Student: The target is 3-hydroxyacyl-[acyl-carrier-protein] dehydratase from Caldimonas brevitalea: MPALLATPVLLVEQDGYNATAALDVHADEPVLSGHYPGFAVLPGVCVIDTVRRAAQLCRPADAQHGVFDTVESARFLEPVFPGDRMRITLRWEPGREGDGWRCTGAVTVEDGKVATIRLRYRVSEVCQ

The starting nanobody is: QVQLVESGGGSVQAGGSLRLSCAASGKIYLISAMGWFRQAPGKEREGVAALRIRFGSAYYADSVKGRFTVSLDNAKNTVYLQMNSLKPEDTALYYCAALVVTGGIYVTESDYDYWGQGTQVTVSA

Tutor: None of these binders has been made or tested; all structures and outcomes are predictions.

Student: Numbering sequentially along each chain, the first step is Arg52Gly in CDR2. The arginine lies against target Phe81, hydrogen-bonds to Pro79's backbone and salt-bridges Asp84. Is this a predicted upgrade for binding?

Tutor: No, it's a large predicted downgrade, with no reliable bound structure. Glycine presumably leaves a gap where a long side chain ties those target residues together. The starting sequence remains the working design.

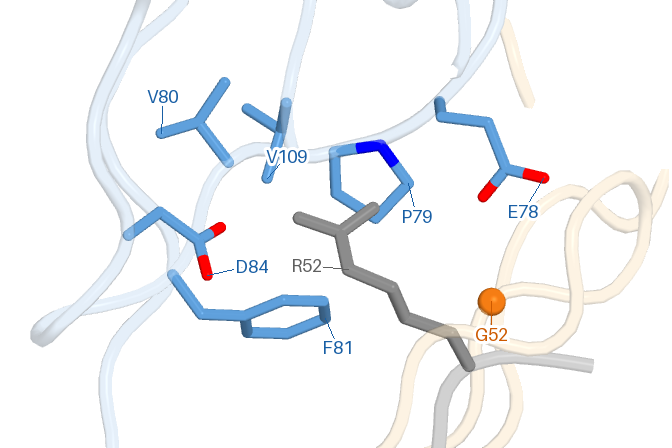
Arg52Gly near target Pro79, Phe81 and Asp84, with the old side chain gray, the new one orange and target residues blue. The close-ups each come from a single predicted structure, whose polar contacts are dashed; the text goes by what most predictions agree on, which may be fewer bonds.

Student: In CDR1, Ser32 rests on target Pro79. How does Ser32Asn compare with the working design?

Tutor: It probably underperforms, so serine stays. The binder's placement becomes too uncertain for contacts to explain why.

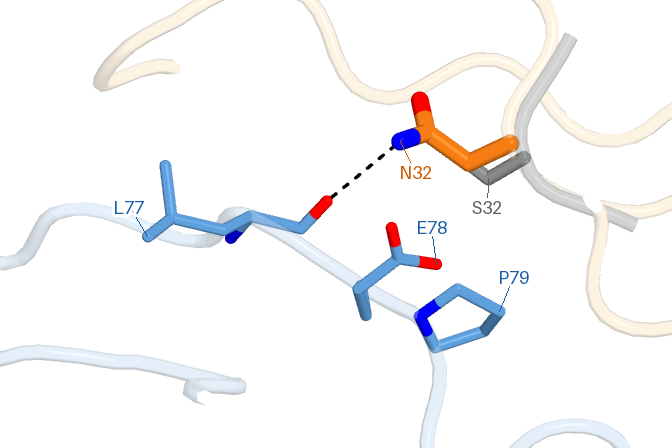
Ser32Asn beside target Leu77, Glu78 and Pro79.

Student: CDR2's Tyr59 contacts target Phe39 and Phe81 and hydrogen-bonds to Asp84, while CDR3's Thr108 grazes Pro43. Does Tyr59Arg/Thr108Met enhance predicted binding?

Tutor: Yes, it's predicted to, and both mutations are kept. Arg59 retains the phenylalanine contacts and hydrogen-bonds to the target backbone at Gly38 and Pro82. Met108 still only grazes Pro43, and binder Gly47 loses its backbone bond to target Pro37. Arginine's reach toward backbone oxygens may help, but neither mutation is tried alone.

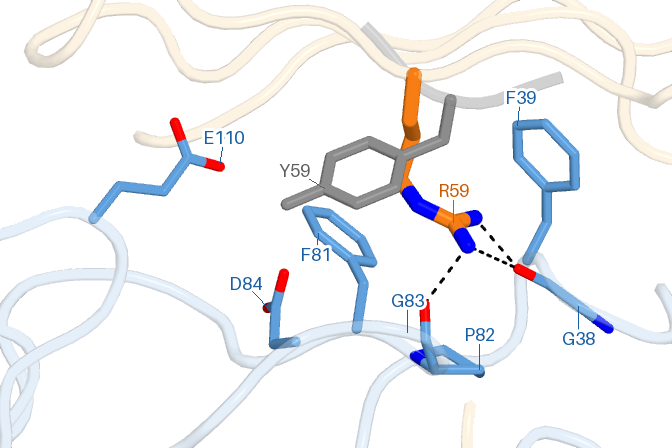
Tyr59Arg among target Gly38, Phe39, Phe81, Pro82 and Asp84.

Student: Ser57 in CDR2 hydrogen-bonds to target Glu110. Is Ser57Asn expected to bind more strongly?

Tutor: No, it's expected to bind about as well, and serine stays. Asn57 finds no lasting partner, while binder Val107 gains a backbone bond to target Gly44. The serine's bond seems dispensable.

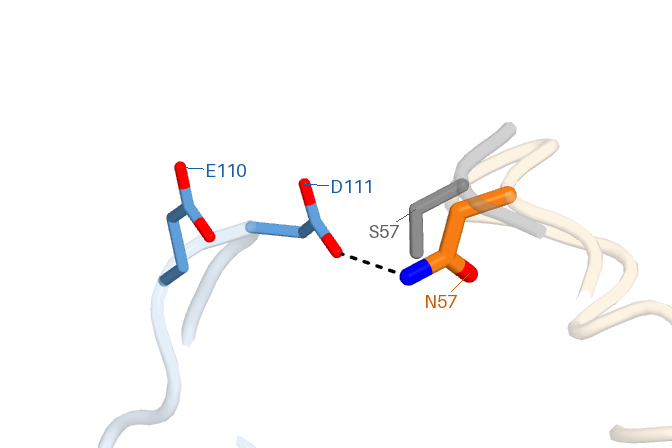
Ser57Asn near target Glu110 and Asp111.

Student: Binder Arg52 now salt-bridges target Asp84 and Glu110, Arg59 bonds to the target backbone, and both touch Phe81. Is Arg52Asn/Arg59Ser an upgrade?

Tutor: No, it's a steep predicted downgrade and is dropped. No dependable complex emerges. The shorter side chains plausibly cannot span the surface around Phe81, though their effects aren't separated.

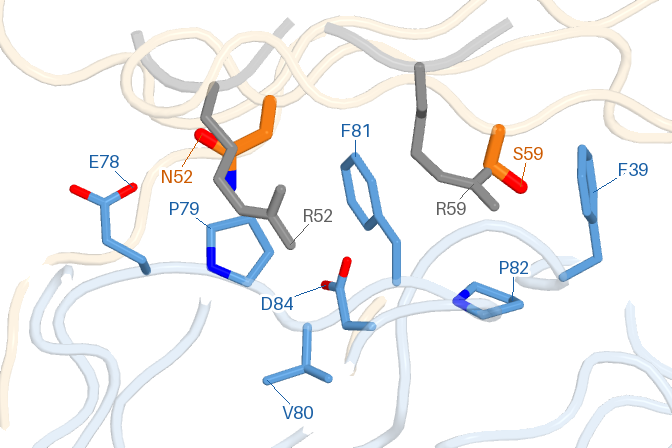
Arg52Asn/Arg59Ser facing target Phe39, Pro79, Phe81 and Asp84.

Student: In CDR3, Gly104 skims target Ala74, Arg75 and Phe76, and Tyr112 sits on Val41. How does Gly104Phe/Tyr112Ile compare?

Tutor: It probably underperforms the working design by far, so neither is kept. Without a trustworthy bound structure, crowding at 104 and loss of the ring at 112 are only guesses.

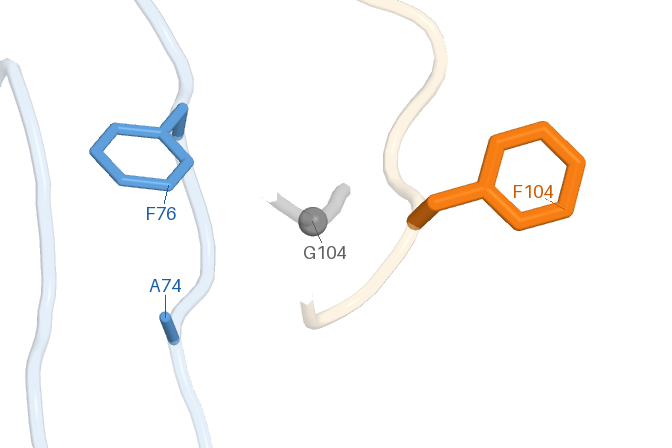
Gly104Phe beside target Ala74 and Phe76.

Student: Next is Arg52Asn/Arg54Gly/Phe55Glu/Tyr112Phe. Binder Arg52 pairs with target Asp84 and Glu110, and Arg54 with Glu78. Phe55 covers target Glu78, Gly112 and Val114, and Tyr112 meets Val41. Is modelled binding enhanced?

Tutor: No, modelled binding is greatly diminished, and the working design stands. No convincing placement is found. Removing positive charges and adding a negative one beside an acidic patch may be responsible, but no single mutation can be blamed.

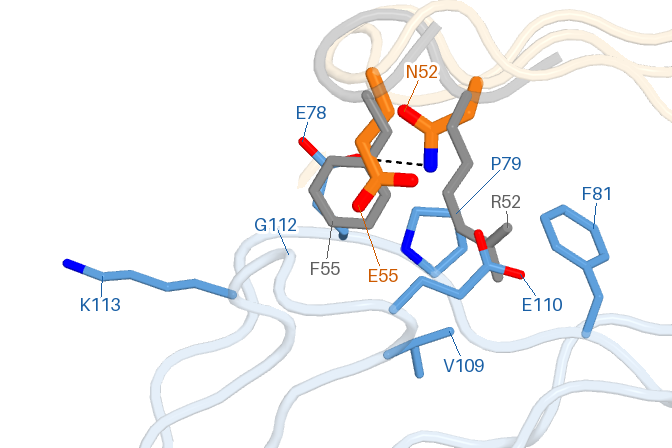
Arg52Asn/Phe55Glu near target Glu78, Phe81, Glu110 and Gly112.

Student: CDR3's Ile105 leans on target Phe76, and Tyr112 on Val41. Is Ile105Tyr/Tyr112Trp predicted to be a stronger binder?

Tutor: Yes, stronger by prediction, and it becomes the working design. Trp112 keeps target Val41, reaches Phe81 and hydrogen-bonds to Phe39's backbone, while Tyr105 only brushes Phe76. Tryptophan's broad ring and NH donor could explain the gain, although the mutations come together.

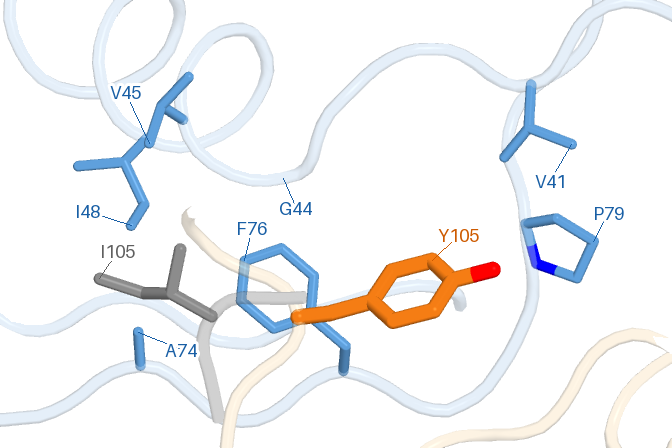
Ile105Tyr near target Val41, Ile48 and Phe76.

Student: Binder Ser32 touches target Glu78, Arg54 touches Leu77 and Glu78, Val101 meets Phe76, and Tyr106 meets Ile48 and Phe76. Is Ser32Asn/Arg54Lys/Val101Ala/Tyr106Glu an upgrade?

Tutor: No, it's a predicted downgrade, so it's set aside. Asn32 bonds to target Leu77's backbone and Lys54 stays against Glu78, but Ala101 hardly reaches Phe76 and Glu106 merely skims Val45. Thinner hydrophobic cover may cost something, and Ser32Asn has already fared poorly alone.

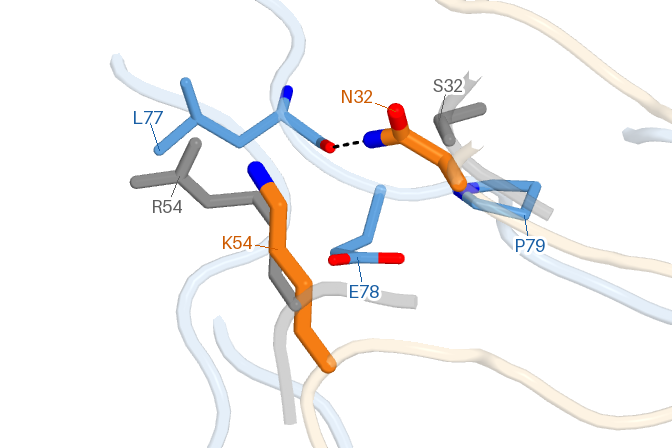
Ser32Asn/Arg54Lys along target Leu77, Glu78 and Pro79.

Student: Binder Phe55 covers target Glu78, Gly112 and Val114, and Arg59 now adds an Asp84 salt bridge to its earlier contacts. How does Phe55Leu/Arg59Lys compare?

Tutor: It probably matches the working design, which stays. Leu55 keeps Glu78 and Gly112. Lys59 keeps the backbone bonds and phenylalanine contacts without the salt bridge. Similar chemistry apparently does much the same job.

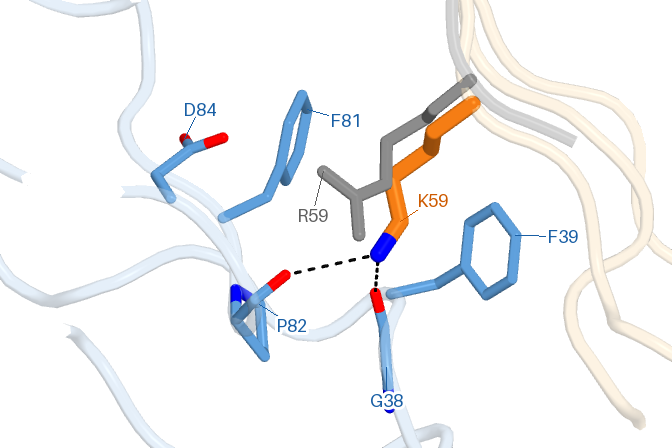
Arg59Lys among target Gly38, Phe39, Phe81, Pro82 and Asp84.

Student: Binder Arg54 lies along target Leu77 and Glu78. Val101, Tyr106 and, faintly, Tyr105 touch target Phe76. Does Arg54Leu/Val101Ile/Tyr105Thr/Tyr106Val enhance computed binding?

Tutor: No, computed binding is essentially unaltered, and nothing carries forward. Leu54 preserves those contacts, including a backbone hydrogen bond to Glu78, suggesting that charge is optional here. Ile101 and Val106 touch the target only lightly, and Thr105 has no steady partner.

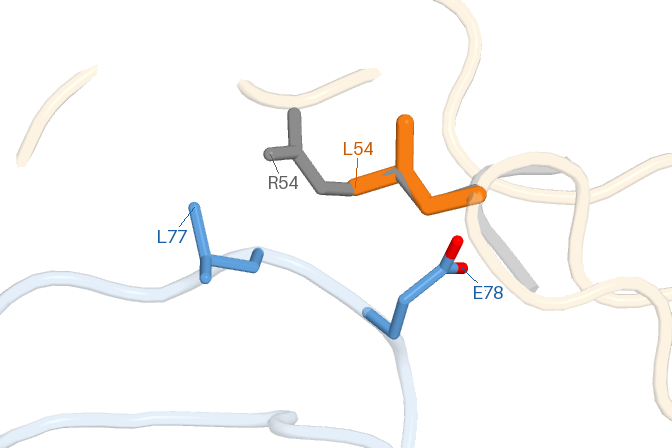
Arg54Leu against target Leu77 and Glu78.

Student: Leu99 in CDR3 sits against target Val41 and Pro79. Is Leu99Val expected to be a stronger binder?

Tutor: Yes, it's expected to be stronger, and it joins the working design. Val99 keeps only Pro79, but binder Ala33 gains contact with target Phe81, and Arg45 and Ser57 gain hydrogen bonds to Tyr36 and Glu110, respectively. Binder Arg52 and Arg54 give up some contacts. The smaller side chain perhaps lets its neighbours settle differently.

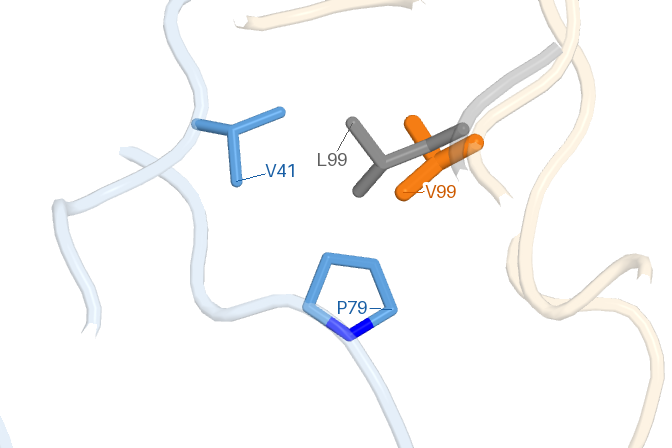
Leu99Val beside target Val41 and Pro79.

Student: Binder Arg52 engages target Pro79, Phe81, Asp84 and Glu110. Binder Gly104 and Tyr105 brush target Ala74, and binder Asp111 brushes Val41. Is Arg52Tyr/Gly104Ala/Tyr105His/Asp111Ser an upgrade?

Tutor: No, it's a predicted sideways move and isn't adopted. Tyr52 touches target Glu78, Phe81 and Val109 and hydrogen-bonds to Asp84 and Pro79's backbone. The other new residues make little or no contact. In this company, a large neutral hydrogen-bond donor seems able to replace arginine.

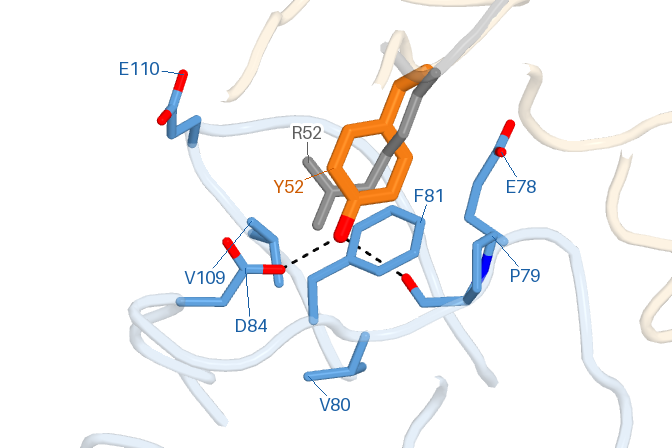
Arg52Tyr among target Glu78, Pro79, Phe81, Asp84 and Val109.

Student: Binder Phe55 rests on target Glu78 and Gly112, and Val101 on Phe76 and Leu77, while Gly104 and Tyr106 graze Phe76. How does Phe55Lys/Val101Asn/Gly104Thr/Tyr106Phe compare?

Tutor: It probably underperforms and is discarded. Lys55 makes a backbone hydrogen bond with target Glu78, Asn101 bonds to Phe76's backbone, Phe106 meets Ile48, and Thr104 holds nothing. Binder Arg52 and Arg54 each lose a salt bridge. The new polar bonds may not repay the lost nonpolar packing at 55 and 101.

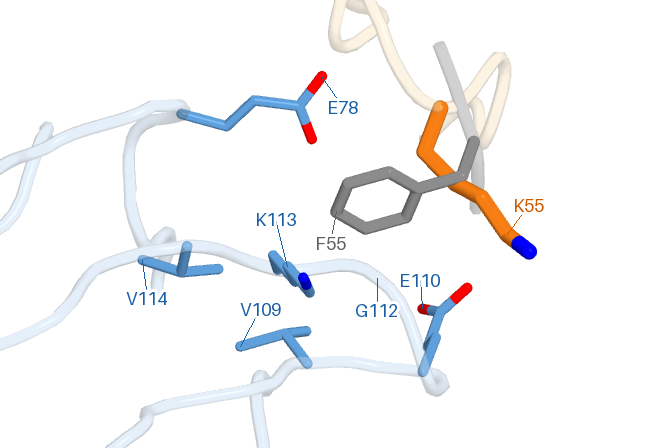
Phe55Lys near target Glu78, Glu110, Gly112 and Val114.

Student: Binder Ser57 bonds to target Glu110, and Arg59 engages Phe39, Phe81, Pro82 and Asp84. Gly104 and Tyr105 skim target Ala74. Does Ser57Arg/Arg59Phe/Gly104Arg/Tyr105Ala enhance predicted binding?

Tutor: No, the prediction is essentially unaltered, so the working design stays. Phe59 keeps the aromatic contacts while Arg57 takes over the Asp84 salt bridge, apparently sharing Arg59's job. Arg104 touches target Val41 and makes a backbone bond with Gly44, and Ala105 meets Phe76.

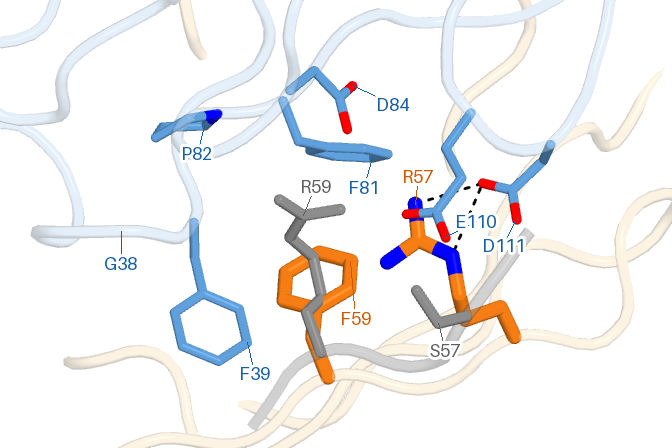
Ser57Arg/Arg59Phe facing target Phe39, Phe81, Asp84 and Glu110.

Student: In CDR1, Ser32 touches target Glu78, and Ala33 touches Pro79 and Phe81. CDR3's Val107 and Glu109 have no stable contacts. Is Ser32Ala/Ala33Val/Val107Pro/Glu109Ala modelled as a stronger binder?

Tutor: Yes, it's modelled as stronger, and all four are kept. Ala32 and Val33 retain the same partners, Pro107 and Ala109 graze target Pro43, and binder Arg52 gains a salt bridge to Glu78. Valine may fill the space better, or proline may stiffen the loop, but this step cannot assign credit.

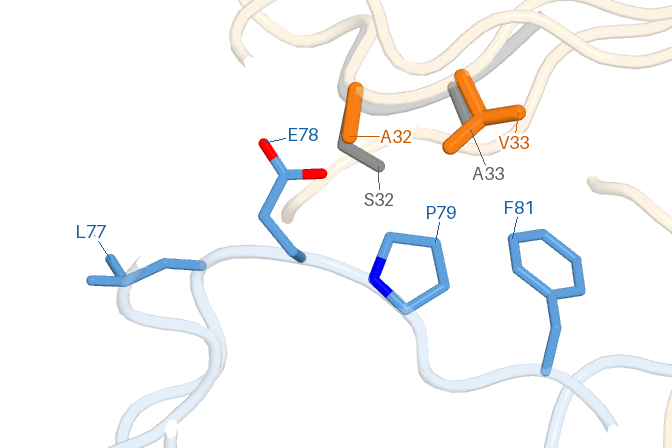
Ser32Ala/Ala33Val beside target Glu78, Pro79 and Phe81.

Student: Which design is best overall?

Tutor: The one carrying Ser32Ala/Ala33Val/Tyr59Arg/Leu99Val/Ile105Tyr/Val107Pro/Thr108Met/Glu109Ala/Tyr112Trp. It has a confidently modelled interface and is predicted to bind far better than the start. Its sequence is: QVQLVESGGGSVQAGGSLRLSCAASGKIYLIAVMGWFRQAPGKEREGVAALRIRFGSARYADSVKGRFTVSLDNAKNTVYLQMNSLKPEDTALYYCAAVVVTGGYYPMASDWDYWGQGTQVTVSA

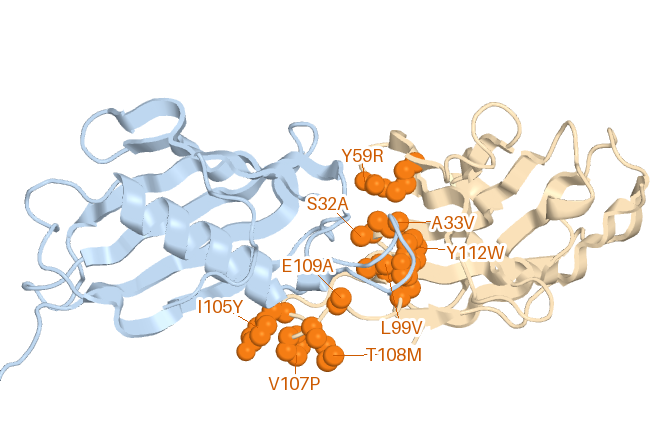
The final complex, with the target pale blue, the binder pale orange and side chains that differ from the start as orange spheres.

Student: So what does this target want from a binder?

Tutor: The predictions favor covering its nonpolar Phe39, Val41, Pro79 and Phe81 while hydrogen-bonding to the nearby backbone. The best design uses compact valines at binder positions 33 and 99 and tryptophan at 112, though only Val99's benefit is isolated. Framework Phe37, Arg45 and Trp115 meet target Tyr36.

Beside the target's acidic Glu78, Asp84 and Glu110, they favor long hydrogen-bond donors at binder positions 52 and 59. Arginine suits both. Within combinations, tyrosine serves at 52, and 59 accepts lysine, or phenylalanine with arginine at 57. Positions 55 and 101 appear best kept hydrophobic, facing target Gly112 and Phe76, respectively.

They argue against short side chains at 52 and asparagine at 32. Less certainly, because the mutations come in groups, they also disfavor charge at 55, a tiny or polar residue at 101, and losing the aromatic ring at 112.